# Shaping a minibinder for ribosomal protein uL24

The target is bacterial uL24, a protein of the large ribosomal subunit. Its binding site spans several strands, a short helical stretch and nearby loops, where hydrophobic side chains lie among many lysines.

Target sequence: MAKVHVRKKDTVMIISGKDKGKTGEVLAVMPKVSKVLVSGINIVSKHQKPNKQNMEGGIIRKEAAIYSSKVMLYCEKCKSVTRISHKILEDGTKVRVCKKCGETL

The starting design is a helical minibinder of 84 residues: DMNEIQFWLEVYANALGSKEADRIIREAFDGSGDLEEFERRLREAARRNPRFRRFIEAFLSDVQYWEMDEEIKRALKEVLRKVL

Structure prediction before any mutation:
């Protein structure tokens, strides 16, 4: 299975393409196709039909998937892109941490 | 919600680069007024087009590995099973 280095709810930065330099939260990860959906990134227009919960249809804007290779984890403490490192807690639990500052991700 | 289902079907079709699947999904969606009708049209398309049936089968297989909203994921899997 293709490896994807980010998880749902991670904050990531776009490192290439049209949205380079933007950040957002990962909404979905699609490992088999190596793509992710990131909040506020790669926005496209689509037509929405009315339904019982939203009687007003029309044109809406939604995220479209991008290749996972276009994102890196973003550490809010470091204010920069980072890589994942791991730390083993005293109870044996393995956690993901920022490689640069060691904060839990 | 047929809008949510159509969105995720298009996400997968575009991820695979399948213009045929994208066209079939769009045509079925445009002709439908609710989810039940959308499901019927997709099922008919899968019955008549083996490549589209394989697209749906692939999506059902792949979606179990997706990380996404679990309620949406459950609803999507239910629709995919009904289309087959």
């Amino acid at each position: 299975m293709a490896k994807v280095h980010v998880r749902k709810k991670d904050t990531v930065m776009i490192i290439s393409g049209k949205d380079k330099g933007k950040t957002g939260e990962v909404l979905a990860v699609m490992p088999k196709v190596s793509k992710v959906l990131v909040s506020g990134i790669n926005i496209v227009s689509k037509h929405q039909k009315p339904n019982k919960q939203n009687m007003e249809g029309g044109i809406i804007r939604k995220e479209a998937a991008i290749y996972s290779s276009k994102v890196m984890l973003y550490c809010e403490k470091c204010k920069s892109v980072t890589r994942i490192s791991h730390k083993i807690l005293e109870d044996g639990t393995k956690v993901r941490v920022c490689k640069k500052c060691g904060e839990t991700l | 919600d047929m809008n949510e289902i159509q969105f995720w079907l298009e996400v997968y079709a575009n991820a695979l680069g399948s213009k045929e699947a994208d066209r079939i999904i769009r045509e079925a969606f445009d002709g439908s007024g609710d989810l039940e009708e959308f499901e019927r049209r997709l099922r008919e398309a899968a019955r008549r087009n083996p490549r589209f049936r394989r697209f749906i089968e692939a999506f059902l297989s792949d979606v179990q590995y997706w990380e996404m909203d679990e309620e949406i994921k459950r609803a999507l899997k239910e629709v995919l099973r009904k289309v087959l």

Every structure and outcome here is a computed prediction, untested by experiment. A script chooses the swaps, and each mutant is built on the best design so far and compared with it. Residues of uL24 are marked "target"; all others belong to the binder.

## Helix 1 and the loop after helix 4

What happens with V11F/M68W? Val11 in helix 1 rests against target Met30, while the backbone of loop residue Met68 hydrogen-bonds to target Lys8. The mutant ranks lower than the start. It cannot be placed reliably on the target; one or both larger rings may be hard to accommodate.

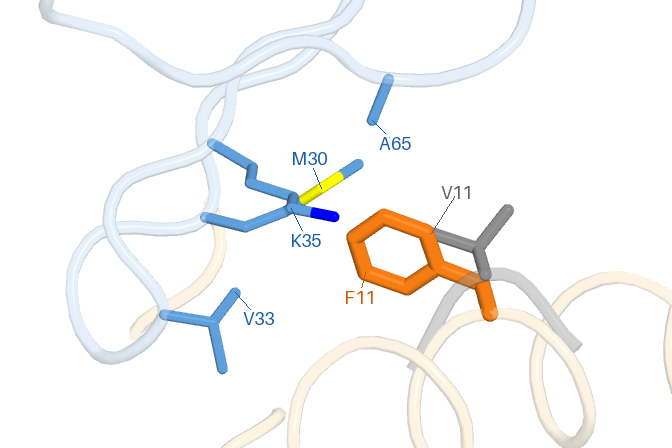
V11F near target Met30, Val33, Lys35 and Ala65, with the old side chain gray, the new one orange and target residues blue. The close-ups each come from a single predicted structure, whose polar contacts are dashed; the text follows the consensus of the predictions, so the two can differ.

How does Q6D/W8Y/D69Q fare? In helix 1, Gln6 has no lasting contact and Trp8 lies against target Ala28 and Leu37; Asp69 in the loop grazes target Lys8. The predicted loss is large, and the binding arrangement is uncertain. Tyrosine may cover the hydrophobic patch less well than tryptophan, though the other swaps could contribute.

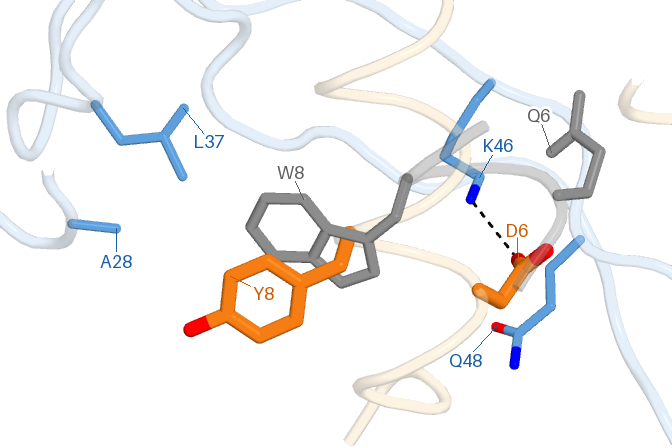
W8Y and Q6D with target Ala28, Leu37, Lys46 and Gln48.

What about A15I/E67D? Ala15 in helix 1 touches target Val33. Glu67 in the loop forms a salt bridge with target Arg7 and hydrogen-bonds to the backbones of target Lys8 and Val29. Predicted affinity increases, and both swaps are kept. Ile15 reaches target Met30, Val33 and Ala65, while Asp67 gives up the salt bridge but retains the backbone bonds. Fuller hydrophobic packing is a plausible reason, although neither swap is tested alone.

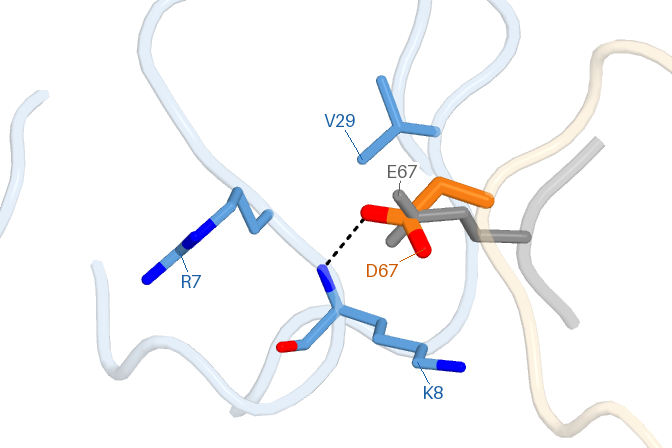
E67D beside target Arg7, Lys8 and Val29.

What does D1S/F29Y/Y65H do? Asp1 at the chain's tip has no regular partner, Phe29 in helix 2 skims target Gln48, Asn51 and Gln53, and Tyr65 in helix 4 leans on target Met1. The mutant ranks higher and becomes the best design so far. Ser1 stays free, Tyr29 skims the same residues, and His65 brushes target Val29 and Pro31. These contacts do not explain the gain.

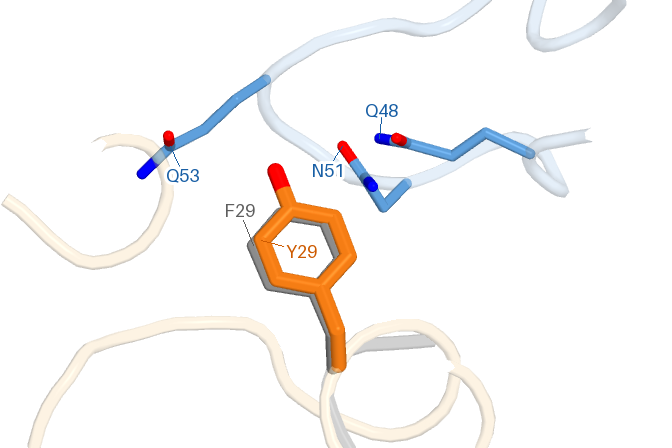
F29Y near target Gln48, Asn51 and Gln53.

Where does D67S/E70L land? Asp67 has a hydrogen bond and, in this model, a salt bridge to target Lys8, and pairs its backbone with target Val29. Glu70 in helix 5 also bridges to that lysine. The modelled interface deteriorates. Ser67 keeps the backbone pairing, but neither new residue holds the lysine, suggesting that negative charge is useful here.

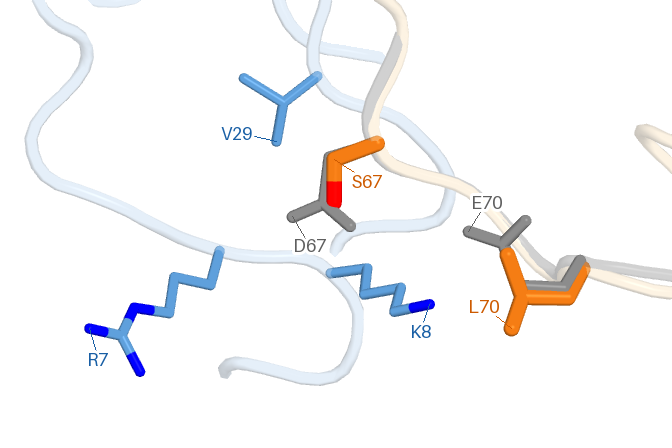
D67S and E70L with target Arg7, Lys8 and Val29.

And F7I/D67N? Phe7 in helix 1 sits against target Leu37 and Lys62, and Asp67 engages target Lys8 and Val29. This mutant scores far below the best design so far, with no dependable placement. Losing a broad aromatic face, a negative charge or both may be responsible.

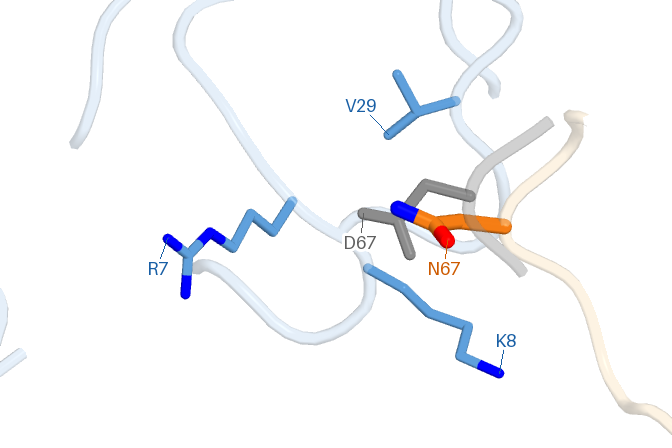
D67N beside target Arg7, Lys8 and Val29.

What follows from D67V/M68D? Next to Asp67 and its bonds to target Lys8 and Val29, Met68 touches target Ala28 and offers its backbone to the same lysine. Predicted affinity decreases sharply, and the new contacts cannot be read. Shifting the acid along the loop may both remove a polar anchor and put charge against a nonpolar spot.

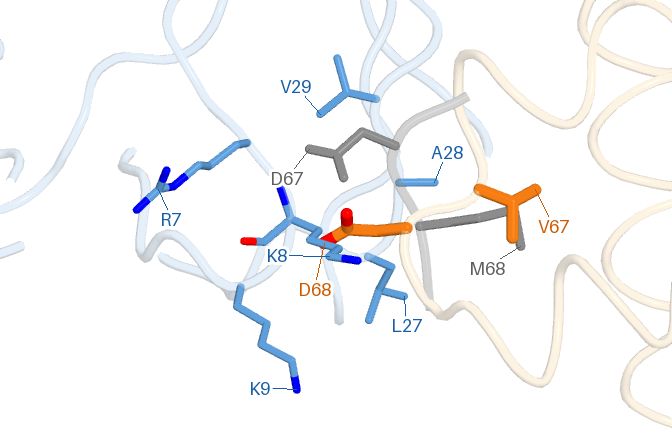
D67V and M68D laid onto the earlier design's pose, near target Lys8, Ala28 and Val29.

## Helix 2 and the surrounding lysines

How does D22Y/Y29N compare? In helix 2, Asp22 forms a salt bridge with target Lys46, and Tyr29 lightly meets target Gln48, Asn51 and Gln53. The ranking is essentially unchanged, and the swaps are not kept. Tyr22 only grazes the lysine, while Asn29 hydrogen-bonds to target Gln48, perhaps offsetting the lost bridge.

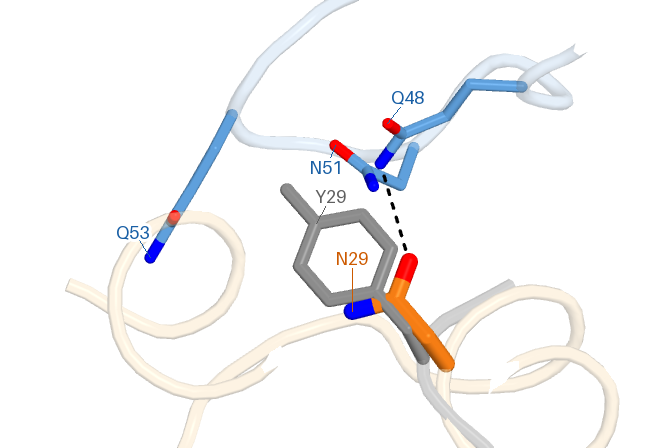
Y29N with target Gln48, Asn51 and Gln53.

What is the effect of E10I/D62K? Glu10 in helix 1 touches target Lys46 and pairs with target Lys62; Asp62 in helix 4 pairs with target Lys32. The result is a large predicted loss, with the binder's position unresolved. Removing both acids and setting a lysine near another lysine probably spoils the charge match.

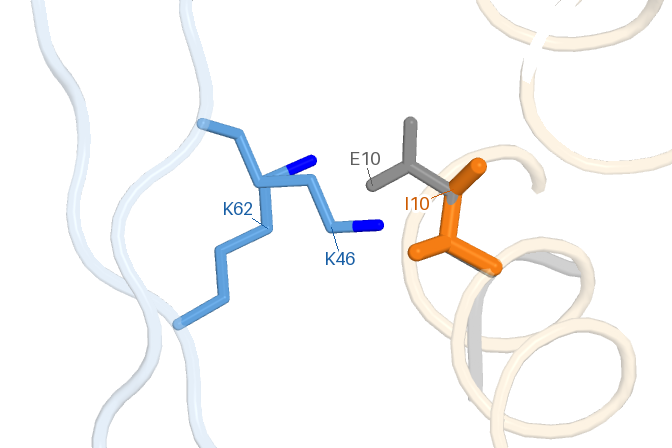
E10I laid onto the earlier design's pose, beside target Lys46 and Lys62.

What comes of V11S/D30L/E70N? Val11 now contacts target Leu37, Asp30 in helix 2 brushes target Gln48 and Lys49, and Glu70 bridges to target Lys8. The mutant ranks lower. Leu30 settles against target Lys49, but Ser11 hardly reaches the leucine and Asn70 makes a hydrogen bond in place of the salt bridge. Those weakened contacts may outweigh the new one.

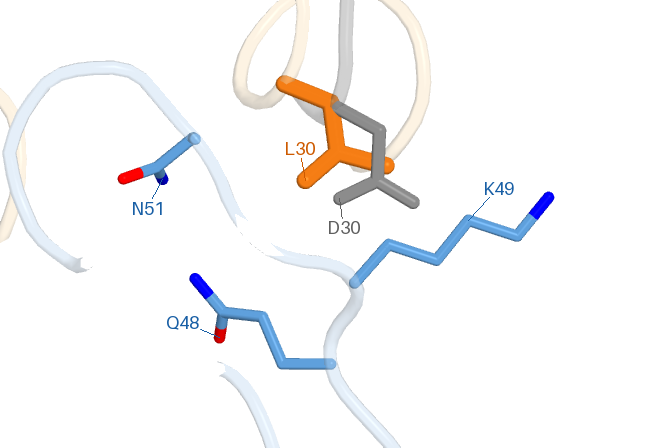
D30L near target Gln48, Lys49 and Asn51.

How about S32F/D67P/E70L? Ser32, in the loop after helix 2, has no persistent contact here; Asp67 and Glu70 both hold target Lys8. The mutant ranks far lower and has no trustworthy docked structure. Both charges are gone, and proline, lacking an amide hydrogen, may also disturb the backbone pairing with target Val29.

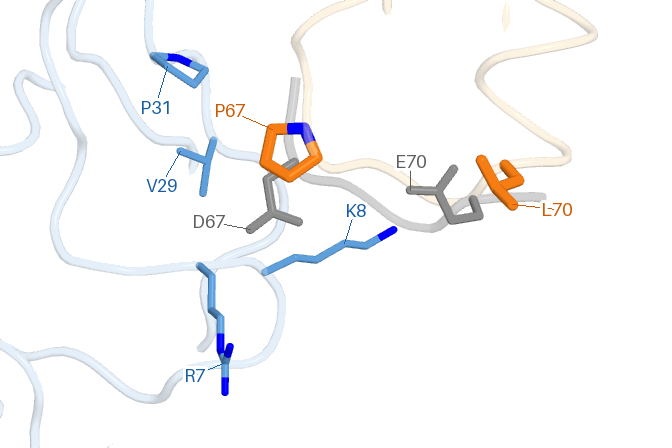
D67P and E70L with target Arg7, Lys8, Val29 and Pro31.

What does Q6R/R26Q bring? Gln6 now hydrogen-bonds to target Lys62, and Arg26 in helix 2 lies near target Lys46, another positive charge. The modelled interface improves, and both swaps carry forward. Gln26 hydrogen-bonds to target Lys46 and Gln48, and Arg6 and Asp30 also bond to that glutamine. This polar network may explain the gain better than relief of repulsion alone, since Arg6 now sits near the same lysine.

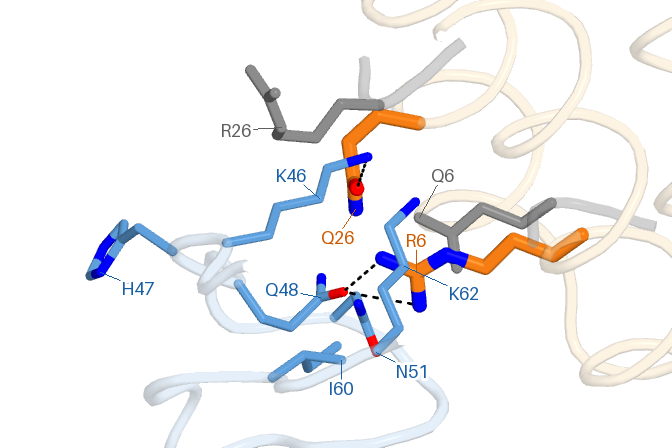
R26Q and Q6R among target Lys46, Gln48, Asn51 and Lys62.

Where does E10Y/Y29R rank? Glu10 now bridges to target Lys46 and Lys62, and Tyr29 rests on target Gln53. It scores below the best design so far. Tyr10 still touches target Lys62 but cannot form salt bridges, and Arg29 finds no stable partner. A more positive binder probably suits this lysine-rich surface less well.

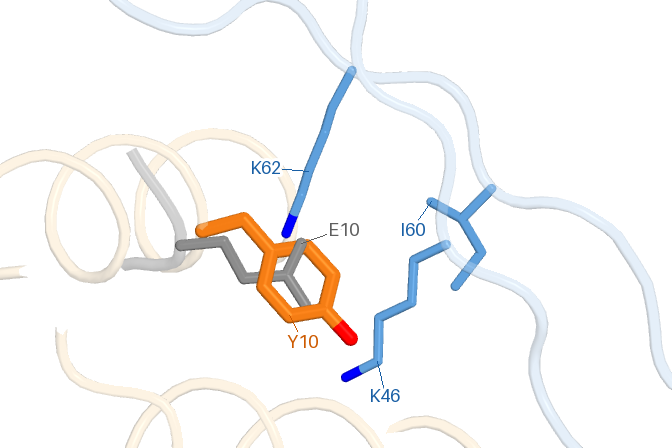
E10Y beside target Lys46, Ile60 and Lys62.

What happens with R6F/D30V/D67P? Arg6 and Asp30 hydrogen-bond to target Gln48, Asp30 also to target Asn51, and Asp67 to target Lys8 and Val29. Predicted affinity decreases steeply, leaving no reliable picture of the complex. Stripping hydrogen-bonding groups from separate parts of the interface is a likely cause.

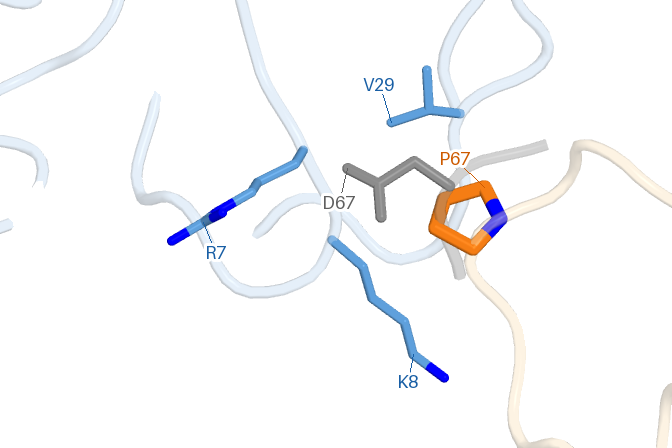
D67P near target Arg7, Lys8, Val29 and Pro31.

## The end of helix 2 and the wider interface

How does G31I/E70D fare? The backbone of Gly31, at the end of helix 2, hydrogen-bonds to target Lys52, and Glu70 pairs with target Lys8. Predicted affinity holds about level, so the best design so far stands. Both interactions survive, suggesting that a shorter acid suffices at position 70 and that position 31 can take a side chain.

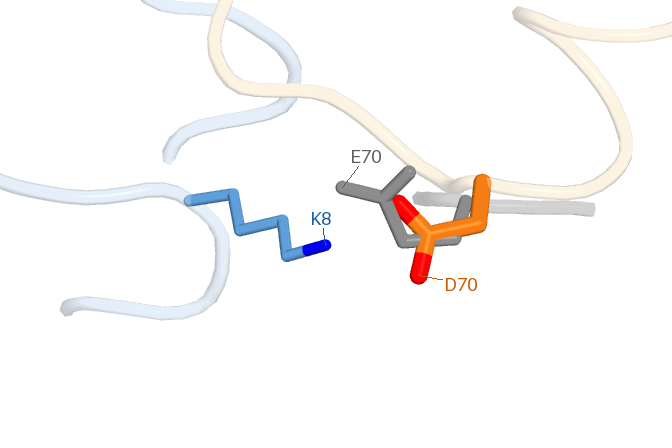
E70D beside target Lys8.

What about E10L/G31D/G33N? Glu10 pairs with target Lys46 and Lys62, while the backbones of Gly31 and loop residue Gly33 bond to target Lys52 and Gln53, respectively. This is a predicted loss. Asn33 keeps its backbone bond and touches target Lys52, but Asp31 disengages and Leu10 merely rests on target Lys62. The missing salt bridges may again be part of the reason.

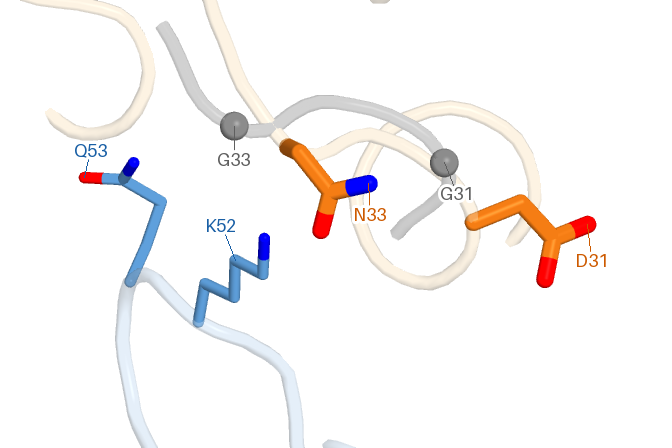
G33N and G31D with target Lys52 and Gln53.

And what does F7K/G31Y do? Phe7 lies against target Leu37 and Lys62, and Gly31 has its backbone bond to target Lys52. The modelled interface deteriorates. Neither new residue keeps a consistent contact, and lysine seems a poor substitute for a ring lying between a leucine and another lysine.

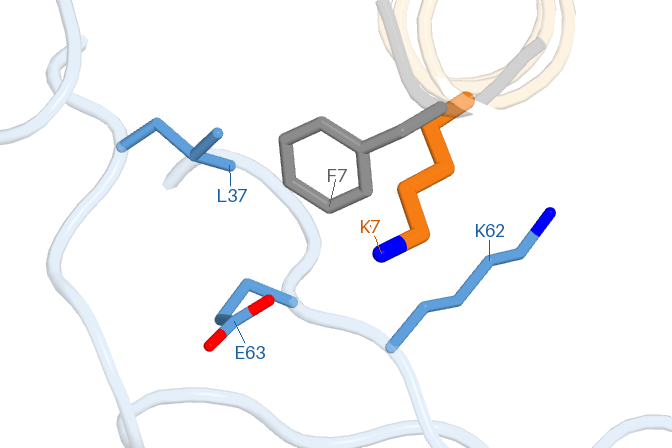
F7K near target Leu37, Lys62 and Glu63.

## The whole interface

The best design overall combines A15I/E67D, D1S/F29Y/Y65H and Q6R/R26Q. It ranks far higher than the start, and its interface is predicted with confidence.

Its sequence: SMNEIRFWLEVYANILGSKEADRIIQEAYDGSGDLEEFERRLREAARRNPRFRRFIEAFLSDVQHWDMDEEIKRALKEVLRKVL

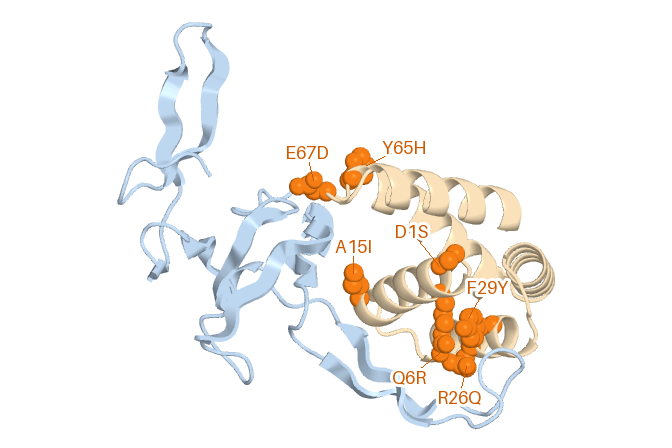
The whole final complex, with the target pale blue, the binder pale orange and side chains that differ from the start as orange spheres.

Because every mutant combines swaps, lessons about single positions are inferences. The predictions favor a hydrophobic face on helix 1, with aromatic Phe7 and Trp8 and aliphatic Val11 and Ile15 covering target Ala28, Met30, Val33, Leu37 and Ala65. Around it, they favor acids facing lysines: Glu10 for target Lys46 and Lys62, Asp62 for target Lys32, and either acid at position 70 for target Lys8. Asp67 ties the loop to the target's backbone, while polar Arg6, Gln26 and Asp30 gather around target Gln48.

Positions 22, 29 and 31 appear to allow some variation. The predictions argue against shrinking or charging the aromatic residues of helix 1, removing the acids at 10, 62 and 70, or putting a neutral residue at 67.